# Designing a minibinder for a winged helix-turn-helix protein

The target is a winged helix-turn-helix DNA-binding protein from Halobacteriales.

Target sequence: MMMDRLTEQVAKEARDLQILQAVVDHHPIGIVRISKETGVPEHKVRYSLRMLENDGFIDPTQQGAVPAEDIDERVDDINAGLDELAERVDSLSSAADVVEAAAEPEA

Starting binder sequence: SSIRRRLRAAYRKLILTALRLYVLELIESGASPEIINSATRFLREVAREFAAEDAAEEEEEEDDQ

Here is the predicted structure of the unmutated complex.
């Protein structure tokens, strides 16, 4: 129940990052080319591009989407936020020893 | 480019962190050991694949520069 919601949120965020990567790599780039490059259906690409534009990661042009001028700073912000999240999850994992238990099978 | 590399790092970090959190939630929800071990094995496979891709990408960039 909570995992279903978390899985949906992560899939959405991962899709947004995949699409942003395609824009960084191939700009200017449009919906159809992004869909082919990422394997993401066109309607989801359109949605993600709208969210990325609203959040200030990309700008639309007549030739397609391009990265925002301050994309470097924004990517640093993404990584900083994810580092903080990873540290919080590591604290939980270490307390539960989840990774260690799986890494040492009894065979 | 530097932006490209940092963005791929963000993507991989999101995926791995989400998988770790997923495994934790399986444990807390009382999932069977078989399910937990399967999810953890998948996490480790993804982590290994990402590390291999990072190493290959670093070699390619050094050769280009």
């Amino acid at each position: 129940m909570m995992m279903d919601r978390l899985t949906e949120q992560v899939a959405k965020e991962a899709r947004d990052l995949q699409i942003l990567q395609a824009v960084v790599d191939h700009h200017p780039i449009g919906i159809v080319r992004i869909s082919k490059e990422t394997g993401v259906p066109e309607h989801k690409v359109r949605y993600s591009l709208r969210m990325l534009e609203n959040d200030g990661f990309i700008d639309p042009t007549q030739q397609g989407a391009v990265p925002a001028e301050d994309i470097d700073e924004r990517v640093d912000d993404i990584n900083a936020g994810l580092d903080e999240l990873a540290e919080r999850v590591d604290s939980l994992s270490s307390a539960a020893d989840v990774v260690e238990a799986a890494a040492e099978p009894e065979a | 480019s530097s932006i490209r590399r940092r963005l791929r790092a963000a993507y991989r970090k999101l995926i791995l962190t989400a998988l770790r959190l997923y495994v934790l939630e399986l444990i807390e929800s009382g999932a069977s050991p078989e399910i937990i071990n399967s999810a953890t094995r998948f996490l480790r496979e993804v982590a290994r694949e990402f590390a291999a891709e990072d190493a290959a990408e670093e070699e390619e960039e050094e050769d280009d520069q």

Every structure and binding outcome here comes from computation rather than experiment.

## Step 1

How do K13Y and A18F together affect the starting binder?

Result: The predicted effect is negative. Binder K13 forms a salt bridge with target D83 and a hydrogen bond with N79, whereas tyrosine offers only a hydrogen bond to D83 and added packing. Binder F18 reaches target T7 as well as V10. Losing the charge pair may outweigh these gains. The starting design remains the incumbent.

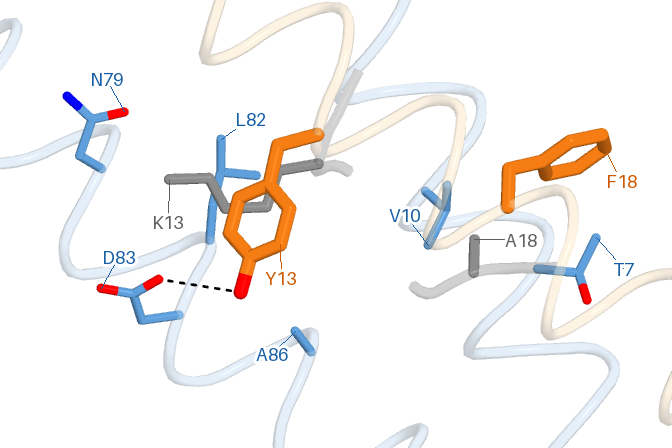
K13Y and A18F near target T7, V10, N79 and D83, with old side chains gray, new ones orange and target residues blue. Each close-up shows one of several predicted models, with close polar atoms joined by dashes; the text counts only contacts that most of the models share.

## Step 2

What happens with the binder replacements R4Q and L14I?

Result: The pair is superior by the score and becomes the incumbent. Binder Q4 trades arginine's salt bridge with target D25 for a hydrogen bond and touches V24. Binder I14 keeps leucine's contacts with target E13, A14 and L82, adding V10 and L17. Its branched shape may suit this largely nonpolar patch, though neither replacement can take sole credit.

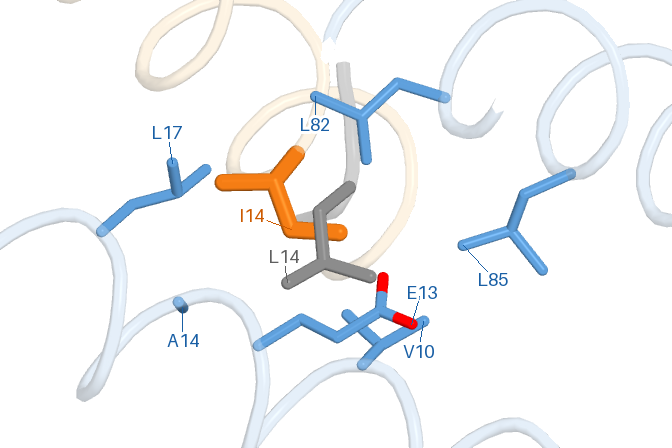
L14I among target V10, E13, A14, L17 and L82.

## Step 3

How does the incumbent respond to R6H with I14P?

Result: The predicted effect is strongly negative, and the pair is dropped. No reliable bound arrangement emerges. Histidine is shorter than arginine and mostly neutral, so it probably cannot maintain binder R6's salt bridges with target D72 and D76. Proline removes binder I14's packing surface and may also distort the first helix.

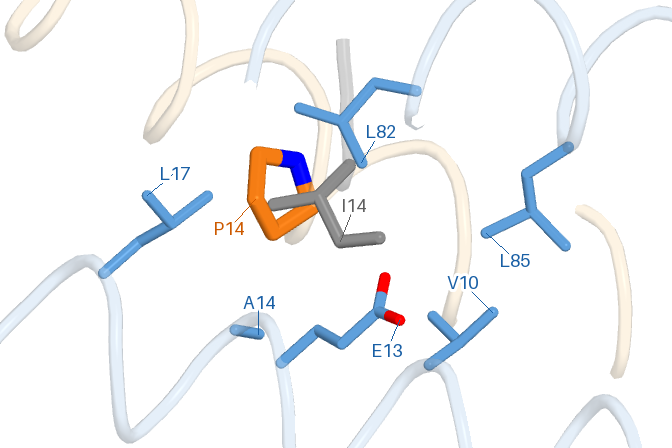
I14P, overlaid on the earlier design's pose, near target V10, L17 and L82.

## Step 4

What does the single binder replacement I14G do?

Result: By the score, the variant is inferior, so I14 stays. Isoleucine lies against target V10, E13, A14, L17 and L82, while glycine only grazes V10 and L82. Binder I15 and A18 pick up contacts nearby, apparently without making up for the missing hydrophobic side chain. Glycine may also loosen the helix.

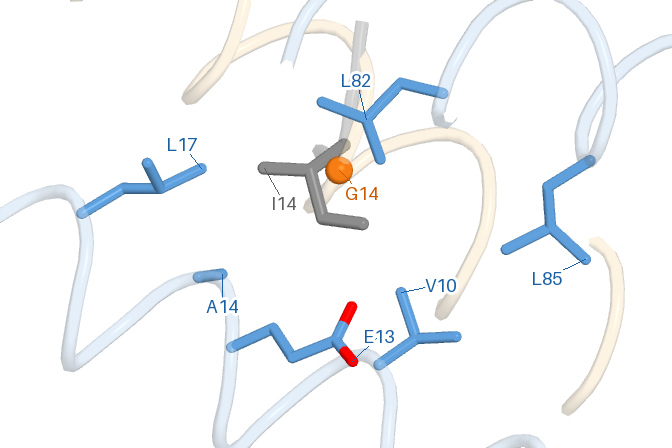
I14G beside target V10, A14, L17 and L82.

## Step 5

How does the binder fare with R6F and E25A?

Result: It is far inferior by the score, and the incumbent stands. The complex cannot be modelled with confidence. Alanine removes binder E25's negative charge near target D4, which ought to be harmless or helpful. Suspicion therefore falls on phenylalanine, which cannot replace binder R6's charge pairing with target D72 and D76.

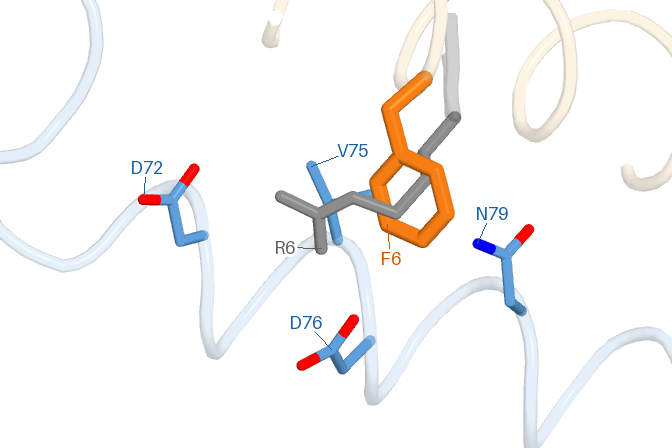
R6F near target D72, V75, D76 and N79.

## Step 6

What follows from R20K in the binder?

Result: The predicted effect is about neutral, and R20 is retained. Like arginine, lysine forms a salt bridge with target D90, and it also touches V98. Either long, positively charged side chain seems able to serve here.

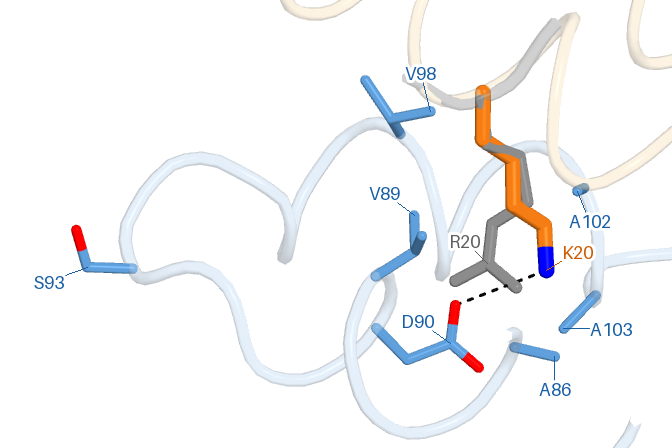
R20K near target V89, D90 and V98.

## Step 7

What is the effect of the binder replacements E25I and A51I?

Result: The predicted effect is negative, leaving the incumbent unchanged. Binder I25 rests against target M3 and removes glutamate's like-charge approach to D4. Position 51, in the binder's second helix, has no lasting target contact before or after. Binder I3 loses target I71 and binder I14 loses target V10, but the contacts at the replaced positions do not explain the decline.

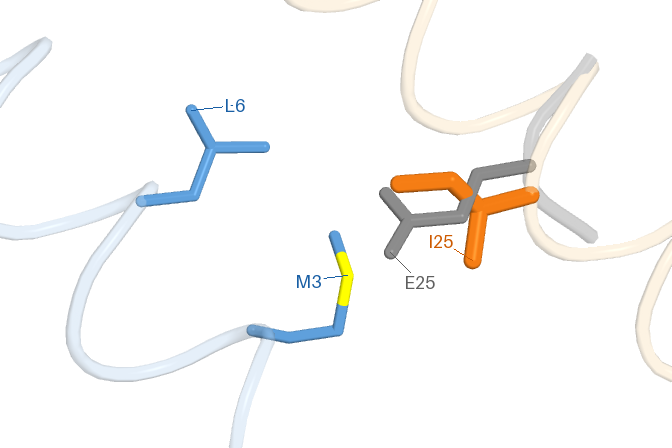
E25I near target M3 and L6, with the old binder overlaid on the new pose.

## Step 8

How does a binder carrying A18G and L21E compare?

Result: It is inferior by the score and is set aside. Binder position 18 makes only faint contact as either alanine or glycine. Binder L21, however, nestles against target L6, V10 and V89, while glutamate merely brushes L6. Putting a charge in this hydrophobic patch is the likelier cost, although glycine may also weaken the helix.

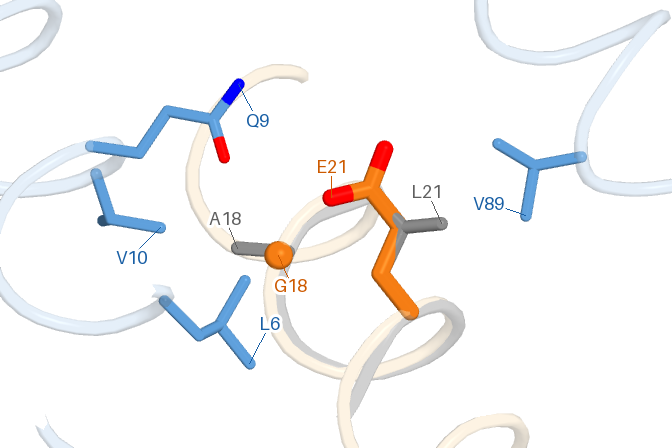
L21E and A18G near target L6, V10 and V89, with the old binder overlaid on the new pose.

## Step 9

What do K13S and I14Y do to the incumbent?

Result: Their predicted effect is strongly negative, and neither is kept. The variant has no dependable placement on the target. Serine cannot reproduce binder K13's salt bridge with target D83, and tyrosine may be too bulky for the space binder I14 fills between target V10, L17 and L82. Either could be responsible.

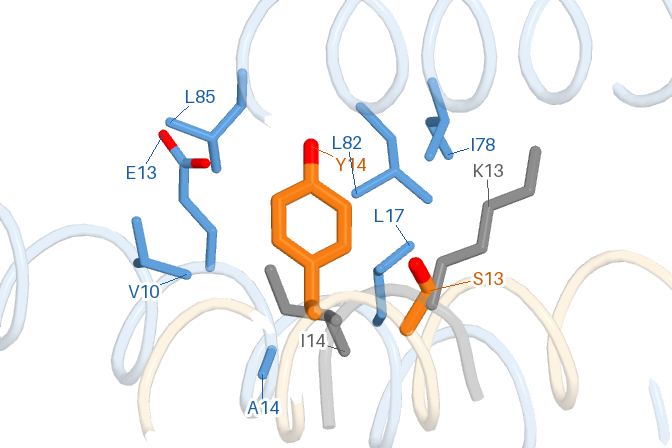
I14Y and K13S near target V10, E13, L17 and L82.

## Step 10

How does A18L alone affect the binder?

Result: The predicted effect is positive, and this variant becomes the incumbent. Alanine scarcely reaches target V10, whereas leucine sits against both V10 and A11. Binder E25 also gains contact with target T7. The gain belongs to this one replacement, probably because a medium-sized aliphatic side chain covers nonpolar surface that alanine leaves open.

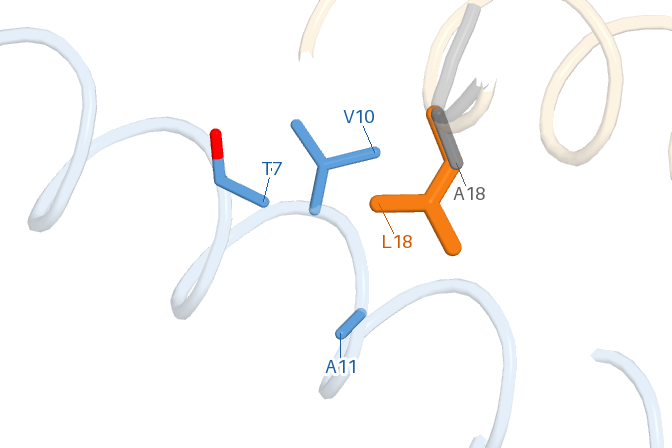
A18L beside target T7, V10 and A11.

## Step 11

What comes of pairing L18Y with L24K in the binder?

Result: By the score, the pair is far inferior, so both leucines stay. Binder Y18 retains target V10 but loses A11. Binder K24 touches target L92 in place of leucine's M3 and S93. A large ring and a new charge may both suit these surfaces poorly, and their effects cannot be separated.

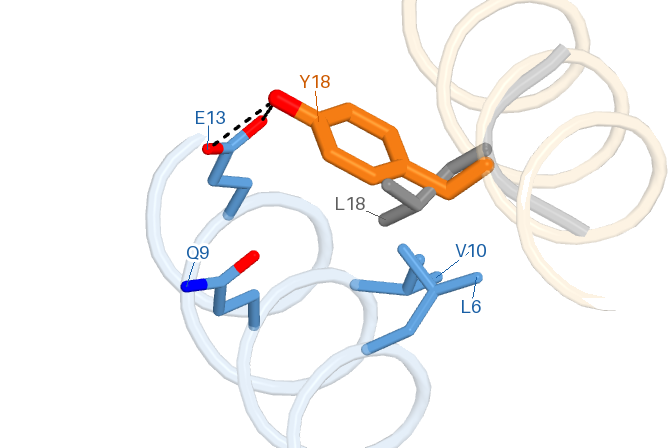
L18Y near target L6, Q9, V10 and E13, with the old binder overlaid on the new pose.

## Step 12

How does the incumbent respond to Q4E and R6Y?

Result: The predicted effect is sharply negative, and the pair is discarded. No trustworthy complex is obtained. Binder Q4 hydrogen-bonds to target D25, which would tend to repel glutamate. Tyrosine removes the positive charge that binder R6 presents to target D72 and D76. Both replacements plausibly work against this acidic region.

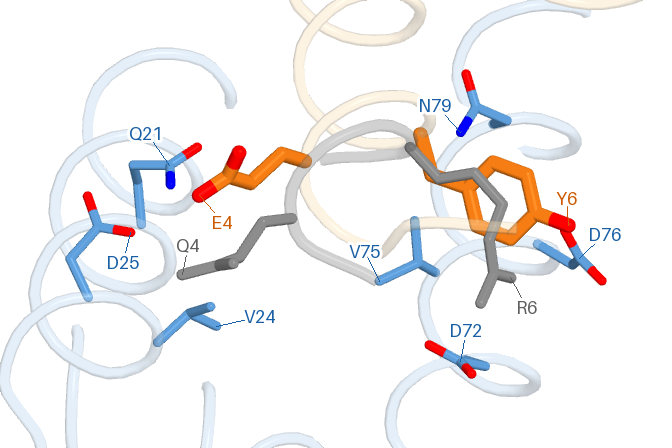
R6Y and Q4E near target D25, D72, D76 and N79.

## Step 13

What happens when the binder takes Y11W and R20L?

Result: The variant is far inferior by the score and is not carried forward. Binder Y11 touches target L17 and Q18, but tryptophan keeps only Q18. Binder L20 preserves arginine's contact with target V89 while giving up the D90 salt bridge. Binder L21 also loses target V10, so poorer packing and lost charge pairing may both contribute.

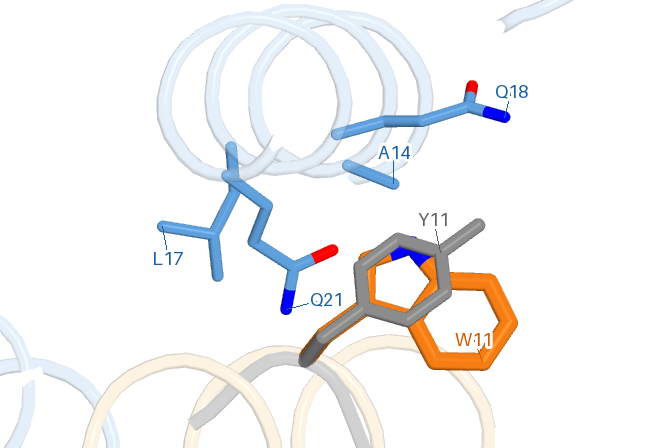
Y11W near target A14, L17, Q18 and Q21.

## Step 14

How do the binder replacements E25I and E28K fare together?

Result: The score is essentially unchanged, and the incumbent stays. Binder I25 keeps glutamate's contacts with target M3 and T7, shedding both the unfavorable proximity to D4 and a hydrogen bond to T7. Binder K28 touches target M3 more lightly than glutamate does. These gains and losses may cancel.

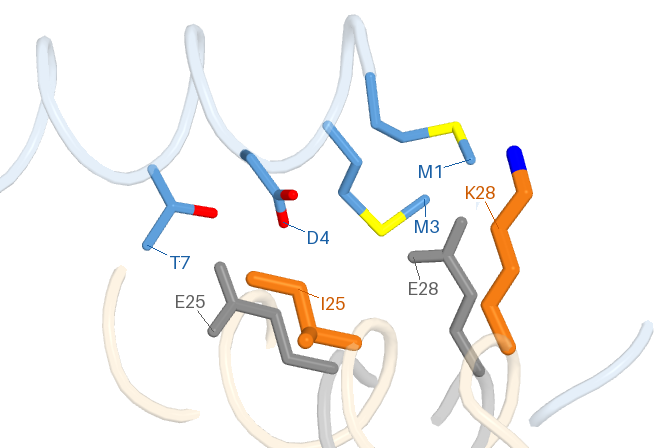
E25I and E28K near target M3, D4 and T7.

## Step 15

What does I3T do near the start of the binder?

Result: Its predicted effect is roughly neutral, so I3 remains. Isoleucine leans against target D72, while threonine hydrogen-bonds to D72 and touches I71. This end of the interface appears to accept either a nonpolar or a small polar branched side chain.

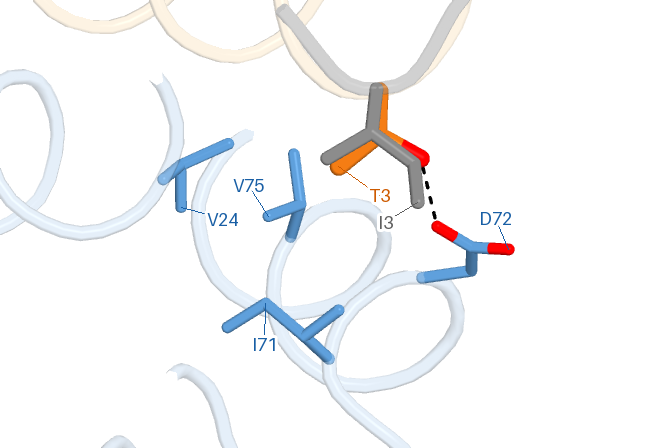
I3T beside target V24, I71, D72 and V75.

## Step 16

How does a binder with R6Y and Y11I compare with the incumbent?

Result: It is far inferior by the score and is dropped, with its position on the target left uncertain. Binder R6's salt bridges to target D72 and D76 are again forfeited, and isoleucine may not reach target L17 and Q18 as binder Y11 does. Every variant so far lacking R6 fares this way, which implicates the arginine, although each also carries another replacement.

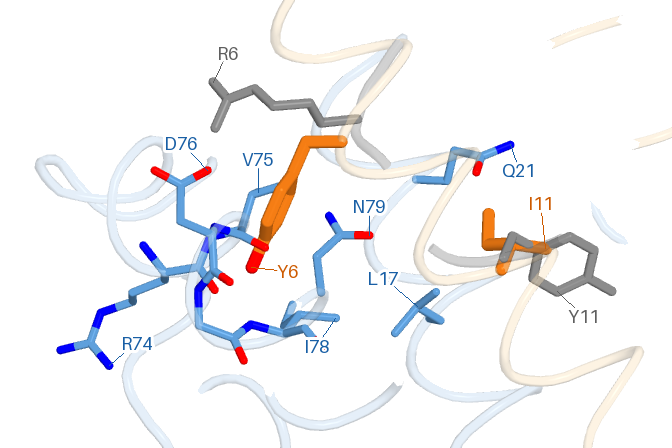
R6Y and Y11I, overlaid on the earlier design's pose, near target L17, Q21, D76 and N79.

## Step 17

What is the effect of Q4R with R20S in the binder?

Result: The predicted effect is negative, and the incumbent holds. Binder R4 restores the starting salt bridge with target D25 in place of glutamine's hydrogen bond. Binder S20 loses the salt bridge to target D90 and hardly reaches V89. Since lysine is tolerated here, the loss of a long, positive side chain at binder position 20 is a plausible cause.

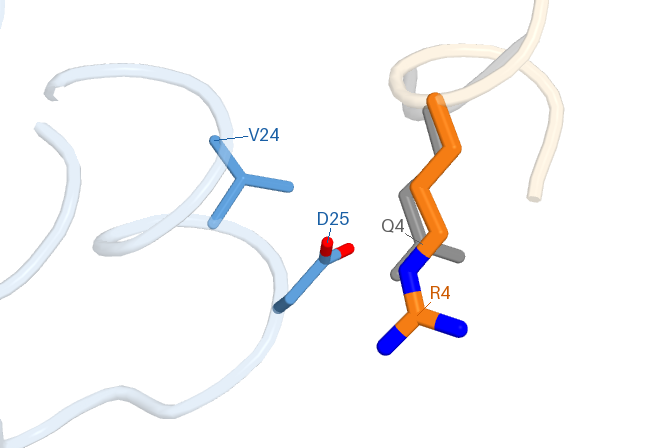
Q4R beside target V24 and D25.

## Step 18

How do T17I and E25R affect the incumbent?

Result: The pair is superior by the score and is carried forward. Binder I17 keeps threonine's contact with target L85 and exchanges V89 for A86, presenting a fully nonpolar side chain. Binder R25 gives up glutamate's contacts with target M3 and T7 but turns a like-charge encounter with D4 into a salt bridge. Both changes make chemical sense, and neither is tested alone.

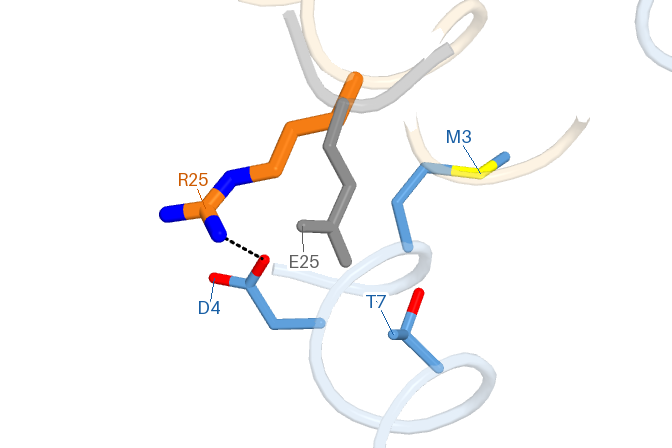
E25R near target M3, D4 and T7.

## The final design

The best design overall comes from step 18 and carries R4Q, L14I, T17I, A18L and E25R. It is far superior to the starting binder by the score, and its interface is predicted with confidence.

Final binder sequence: SSIQRRLRAAYRKIILILLRLYVLRLIESGASPEIINSATRFLREVAREFAAEDAAEEEEEEDDQ

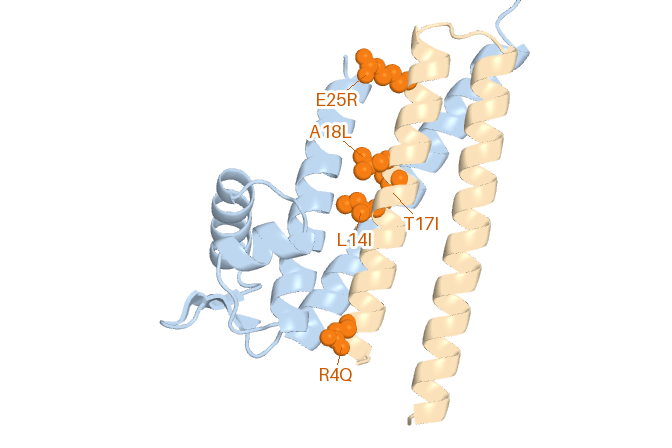
The final complex, with the target pale blue, the binder pale orange and side chains that differ from the start as orange spheres.

## What this target wants from a binder

The predictions favor a helix with an aliphatic core, carried by the binder's first helix. Binder I14 meets target V10, A14, L17 and L82; binder L18 covers target V10 and A11; and binder L21 joins target L6, V10 and V89. Binder L7, I17 and L24 extend this packing, and binder Y11 lies against target A14 and Q18.

Around that core, the predictions favor positive charges facing the target's aspartates: binder R6 with target D72 and D76, binder K13 with target D83, arginine or lysine at binder position 20 with target D90, and binder R25 with target D4. Binder position 4 can meet target D25 with neutral glutamine, and position 3 accepts isoleucine or threonine.

The predictions disfavor glycine at binder position 14. Judging from paired replacements, they also argue against losing the positive charge at binder positions 6, 13 or 20, and against proline at 14, aromatic rings at 14 or 18, replacing Y11, and charges at 21 or 24.